The target is a Rad60/SUMO-like domain-containing protein from Pseudovibrio.

Target sequence: MLHFENYDKLYDPSMLSVIRDGIVIFSDSTSLSSWLSKKWNISSSKKQQYNDGSVDDEIKMESIKKPNVRMNIMYRSNRTISFSRPPTTIEAAYMFCDQLRKDFPELNGKLIFVNEYGEIVRFPFDCSDDELCRRIGLDGEFHDHDLMQEMGLE

Starting minibinder sequence: SAQRAADFAKVIYIILNQYPGLTPEEIERFREELDRIAEEYADDEDLLKEKFEEVADKVAKIDRGAARDIKFFLREV

A model of the two together, with the target as the first chain:
Amino acid sequence: MLHFENYDKLYDPSMLSVIRDGIVIFSDSTSLSSWLSKKWNISSSKKQQYNDGSVDDEIKMESIKKPNVRMNIMYRSNRTISFSRPPTTIEAAYMFCDQLRKDFPELNGKLIFVNEYGEIVRFPFDCSDDELCRRIGLDGEFHDHDLMQEMGLE
Amino acid sequence: SAQRAADFAKVIYIILNQYPGLTPEEIERFREELDRIAEEYADDEDLLKEKFEEVADKVAKIDRGAARDIKFFLREV
Repeated sequence: MLHFENYDKLYDPSMLSVIRDGIVIFSDSTSLSSWLSKKWNISSSKKQQYNDGSVDDEIKMESIKKPNVRMNIMYRSNRTISFSRPPTTIEAAYMFCDQLRKDFPELNGKLIFVNEYGEIVRFPFDCSDDELCRRIGLDGEFHDHDLMQEMGLE
Repeated sequence: SAQRAADFAKVIYIILNQYPGLTPEEIERFREELDRIAEEYADDEDLLKEKFEEVADKVAKIDRGAARDIKFFLREV
């Protein structure tokens, strides 16, 4: 059963990113926006295209089903989605990640969450709702110390 | 603080590892610079962020996406 009692606070600045080069989450910012629109009302999208063909997109959005649940994200180069603390809550981050894992199960084990404290968790999409919420909240018991050693961080 | 500076250096190093434009050798040289900045400027967060942004400017010459990601992180913390 899904519980938000421990996850209703504002979300710390964090990043959902790929562990390995070459993985494409979305082919471009338009495919991201179309996918988001299934569950989110996009109130702002600021696209920037660069000379090397890369595209950044700053997106502000609110849940269609729960309009008080809001996110600000920055999408970069098919690789990272960064979450801004206000107004993003743990519930908003969960709803985004739940949408992602249901639509892209092939990304299982290929993404990490990183917070501003350098704490990381490997993101397996084939986990329970409760475990996903705990990982999004970056509870200390789920920090991936083996991954940190592989990356030379400890 | 020393811990906060070290934490920022860790996050920036993680960002560098997500982008294809940098070689492992370049990433490790940047890590050495990030660690020196974290040690030297730990007590002045504004200056610490300024020095990390200077690293992002160097990174931009190699992989602009990585540099923008670093700058976004520094803006948000």

All structures and binding effects here are model predictions, so experiments might show something different.

## Positions 14 and 31

When I to R at position 14 and R to P at position 31 enter the starting design, predicted binding is greatly weakened. No reliable complex emerges. Binder I14 lies against target V114, M151 and L153, an unlikely home for a charge, while proline may disrupt helix 2. The start remains the working design.

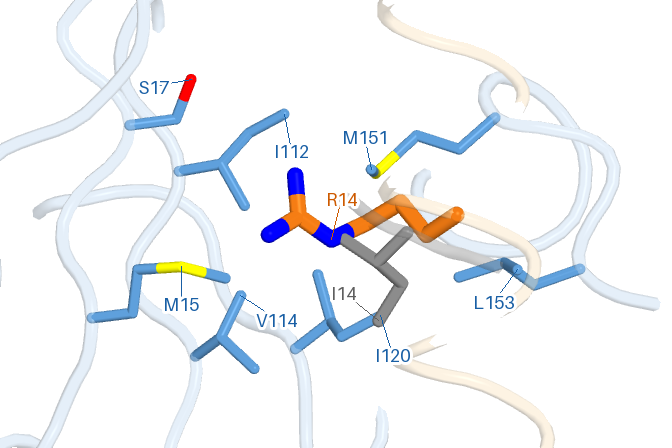
I to R at position 14 near target V114, M151 and L153, with the old side chain gray, the new orange and the target blue. These views use one predicted model apiece and draw its polar contacts as dashes; only those that persist from model to model count as bonds in the text.

## Positions 17, 18 and 19

Together, N to L at position 17, Q to M at 18 and Y to H at 19 improve predicted affinity. On helix 1, L17 settles against target M151, while M18 reaches target I112 and makes a backbone hydrogen bond to R79. The added nonpolar contact plausibly outweighs lost hydrogen bonds to target S17 and T80. This mutant becomes the working design.

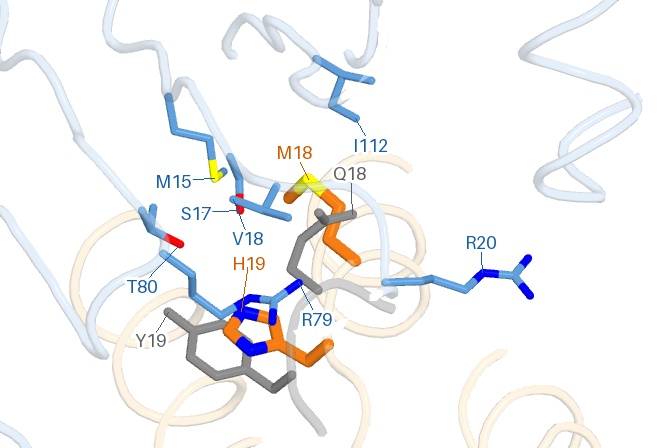
Q to M at position 18 and Y to H at 19, near target S17, R79 and I112.

## Positions 10, 18 and 73

Under K to S at position 10, M to Y at 18 and F to K at 73, computed affinity falls sharply. The old residues touch target G118, S17, I112 and E116, but the mutant cannot be placed reliably, leaving the cause unclear. The working design stands.

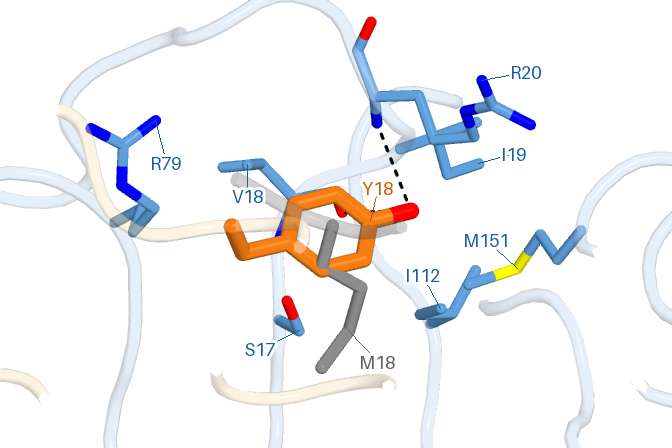
M to Y at position 18, near target S17, R79 and I112.

## Positions 13, 14 and 72

When the working design takes Y to V at position 13, I to L at 14 and F to I at 72, modelled binding is much weaker. V13 and L14 still reach target L153, but I72 in helix 4 loses target M74 and S82. Binder R4 also loses its salt bridge to target E116. Removing the aromatic rings may unseat the helices, and nothing is kept.

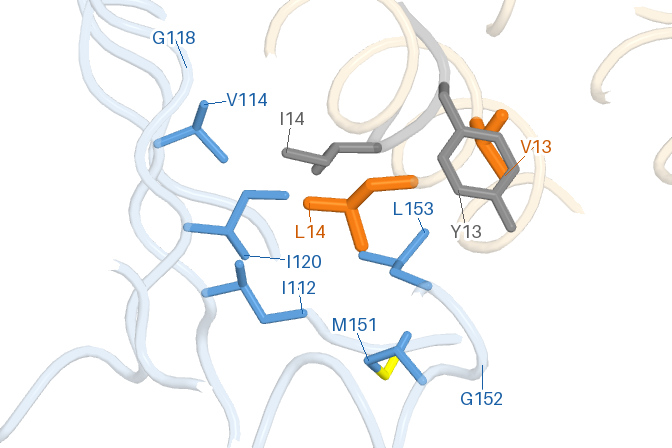
I to L at position 14 and Y to V at 13, near target I112, I120 and L153.

## Positions 10 and 68

Introducing K to L at position 10 and R to F at 68 compromises predicted affinity. L10 still touches target G118. F68, however, cannot make arginine's salt bridge to target D56 or its hydrogen bonds to S54 and S77, which is the likelier cost. Both mutations are dropped.

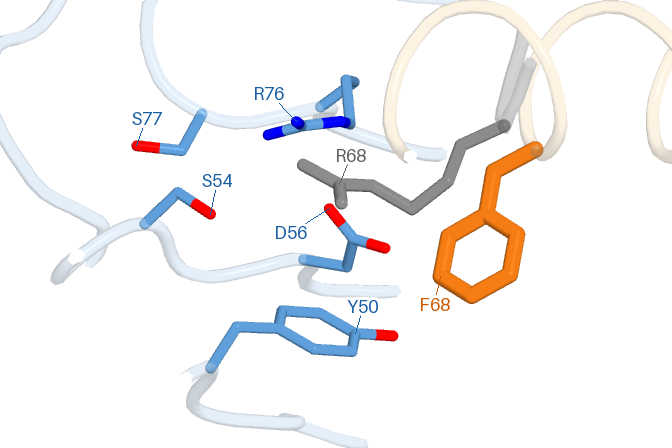
R to F at position 68, near target S54, D56 and S77.

## Positions 15, 17 and 68

With I to K at position 15, L to E at 17 and R to N at 68, expected affinity declines. K15 trades contact with target M15 for a hydrogen bond to S14, and E17 puts a charge beside nonpolar target M151. N68 touches target Y50 but loses arginine's polar links, suggesting that polarity alone cannot replace its reach and charge. The working design is unchanged.

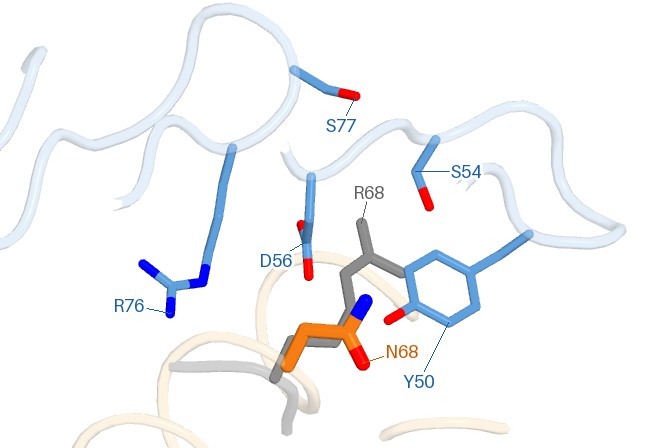
R to N at position 68, near target Y50, S54 and D56.

## Positions 13 and 77

When Y to W at position 13 and V to R at 77 are introduced, predicted binding weakens. W13 keeps contact with target L153. The terminal R77 gains a salt bridge to target E116 as binder R4 loses its own, so the new pair may merely replace the old. Neither mutation is retained.

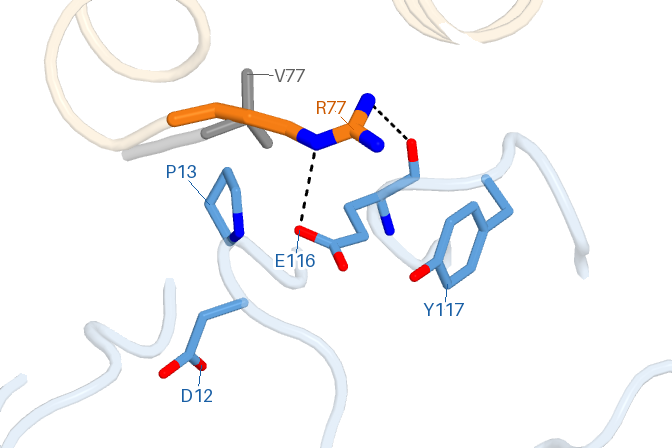
V to R at position 77, near target P13 and E116.

## Positions 14 and 76

Combined, I to N at position 14 and E to W at 76 severely compromise computed affinity. No dependable bound structure results. Asparagine may be too polar for target V114, I120 and L153, or tryptophan too bulky beside target P13 and S84. The mutant is set aside.

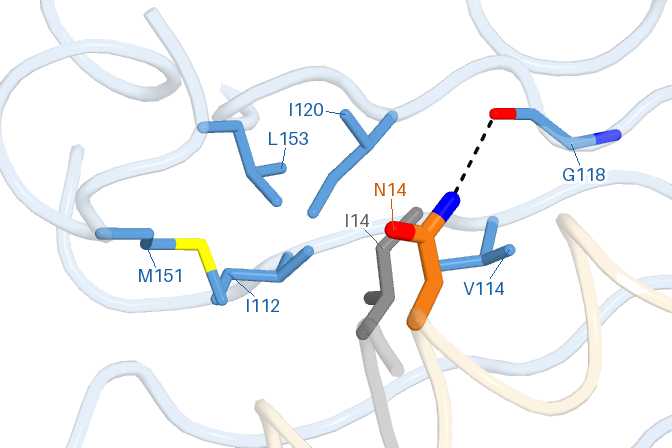
I to N at position 14, near target V114, I120 and L153.

## Positions 11, 19 and 20

Under V to H at position 11, H to R at 19 and P to D at 20, predicted affinity moves downward. H11 hydrogen bonds to the backbone of target N115, and D20 forms a salt bridge with target R79. But R19 brings a like charge near that same arginine, and losing proline may loosen the binder's loop. The working design stays.

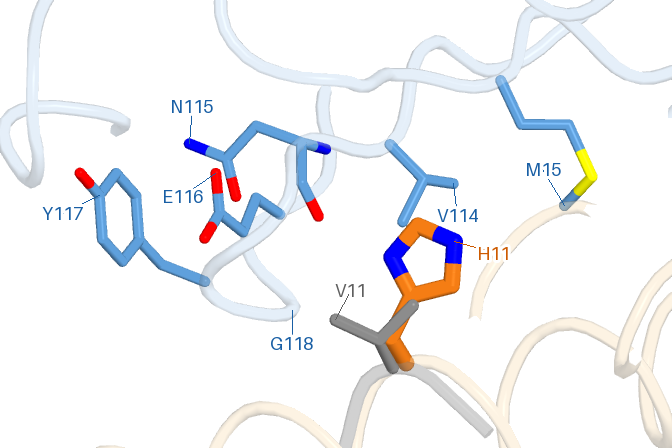
V to H at position 11, near target V114, N115 and E116.

## Positions 7 and 69

When D to L at position 7 accompanies D to F at 69, modelled binding is greatly weakened. The mutant's placement is uncertain. Binder D7 had rested against target Y117, while D69 had a salt bridge to target R76 and a hydrogen bond to T80. Phenylalanine can form neither, a plausible cause. Both aspartates stay.

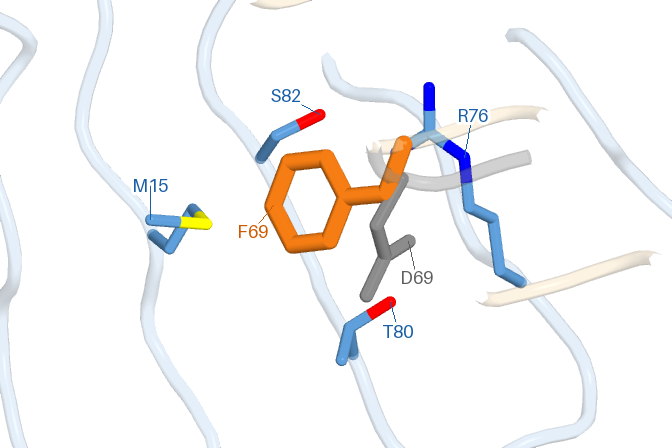
D to F at position 69, near target R76, T80 and S82.

## Positions 24 and 64

Introduced into the binder, P to E at position 24 and R to N at 64 give better predicted affinity. Position 24, in helix 2, has no lasting target contact, and N64 only grazes target Y50 and D52. Binder R68 gains packing against target D56, but the contacts do not clearly explain the result. Both mutations are carried forward.

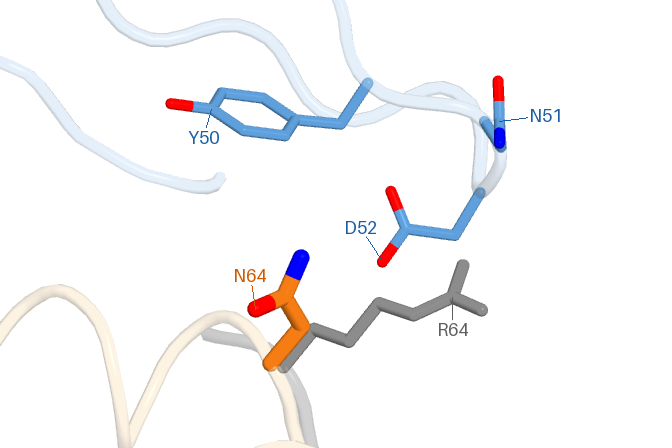
R to N at position 64, near target Y50, N51 and D52.

## Positions 14, 19 and 69

With I to A at position 14, H to Y at 19 and D to Q at 69, computed affinity rises. Q69 gives up a salt bridge, but hydrogen bonds to target R76 and S82 and reaches M15. Its longer side chain may span this patch better. Y19 restores its hydrogen bond to target T80. A14 loses most nonpolar contact, while binder L17 gains a backbone hydrogen bond with target R20. No single mutation can take the credit, and all three join the working design.

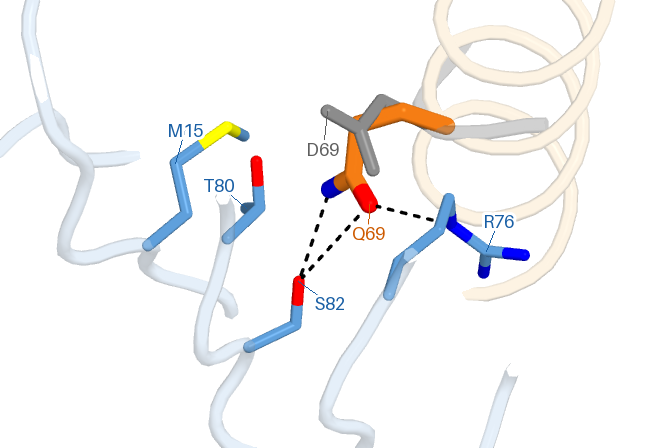
D to Q at position 69, near target M15, R76, T80 and S82.

## Positions 10, 15 and 31

When K to R at position 10, I to L at 15 and R to K at 31 are made, predicted binding weakens. R10 gains contacts and L15 still meets target M15, but K31 loses the hydrogen bond to the backbone of target G152. Binder R4 and V11 also part from target E116. These losses may outweigh the gains, and the mutant is dropped.

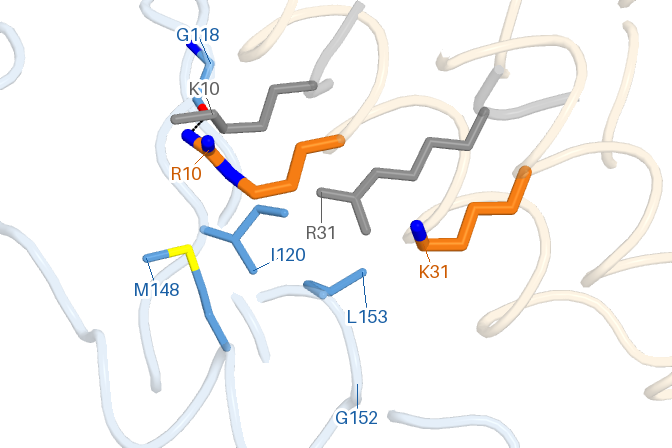
K to R at position 10 and R to K at 31, near target G118, G152 and L153.

## Positions 69 and 72

Paired, Q to N at position 69 and F to K at 72 give far poorer modelled affinity. The shorter N69 hydrogen bonds to target T80 instead of R76 and S82. K72 loses the ring's contact with target M74 and S82 and sits near R76, which probably repels it. The working design is retained.

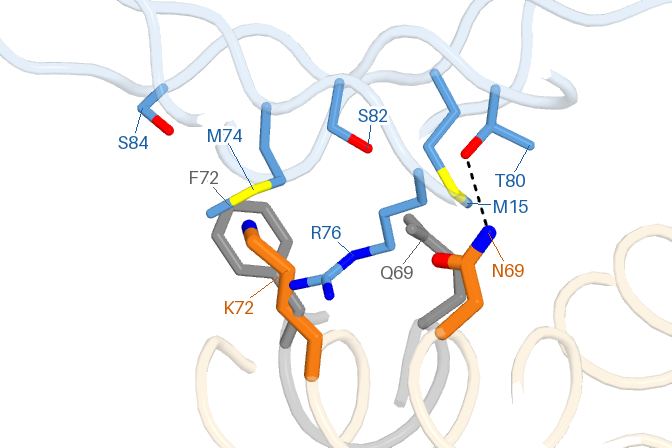
Q to N at position 69 and F to K at 72, near target M74, R76 and S82.

## Positions 7, 18 and 64

Under D to V at position 7, M to Y at 18 and N to V at 64, expected affinity drops steeply. V7 still meets target Y117, and V64 stays peripheral. Y18 reaches target M151 but loses M15, S17, V114 and R79, suggesting that a rigid ring fits less well than flexible methionine. None is adopted.

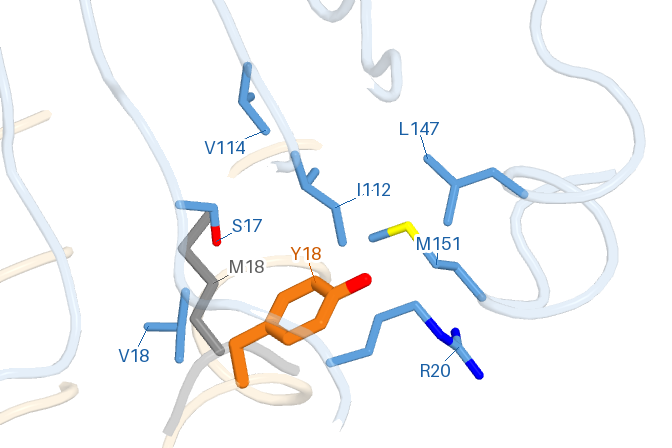
M to Y at position 18, near target S17, I112, V114 and M151.

## Positions 10, 14 and 17

When K to F at position 10, A to V at 14 and L to A at 17 are introduced, predicted binding is weakened. F10 and V14 add contact with target I120, but A17 loses target M151 and the backbone bond to R20. Binder R31 also releases target G152. The extra packing apparently fails to compensate, so the working design stands.

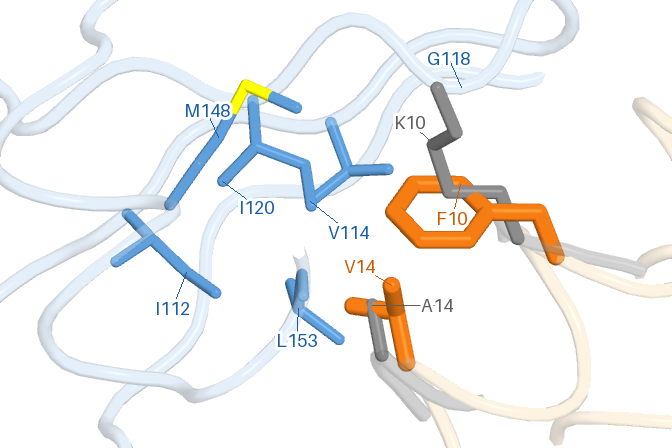
K to F at position 10 and A to V at 14, near target V114, I120 and L153.

## What the predictions favor

The best design has far better predicted binding than the start. It carries N to L at position 17, Q to M at 18, P to E at 24, R to N at 64, I to A at 14 and D to Q at 69, with position 19 back to tyrosine.

Final sequence: SAQRAADFAKVIYAILLMYPGLTEEEIERFREELDRIAEEYADDEDLLKEKFEEVADKVAKIDNGAARQIKFFLREV

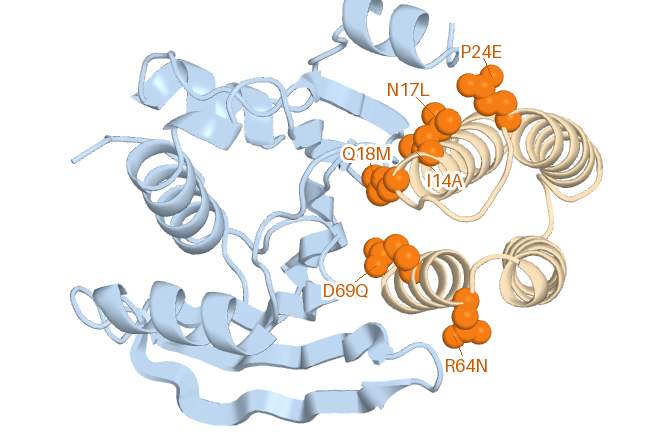
The final complex, with the target pale blue, the binder pale orange and side chains that differ from the start as orange spheres.

Because mutations come in groups, preferences at single positions are inferences. On helix 1, the predictions favor leucine at 17 against target M151 and flexible methionine at 18 among target M15, I112 and V114. Small, nonpolar alanine suffices at 14. In the following loop, tyrosine at 19 engages target R79 and T80.

On helix 4, they favor arginine at 68 for target S54, D56 and S77, glutamine at 69 for target R76 and S82, and phenylalanine at 72 against target M74. Binder R4 and R31 appear worth preserving for their links to target E116 and G152.

The predictions disfavor mutants with polar or charged residues at 14, tyrosine at 18, phenylalanine in place of the polar residues at 68 or 69, or positive charges at 19 and 72, where the target presents arginines of its own.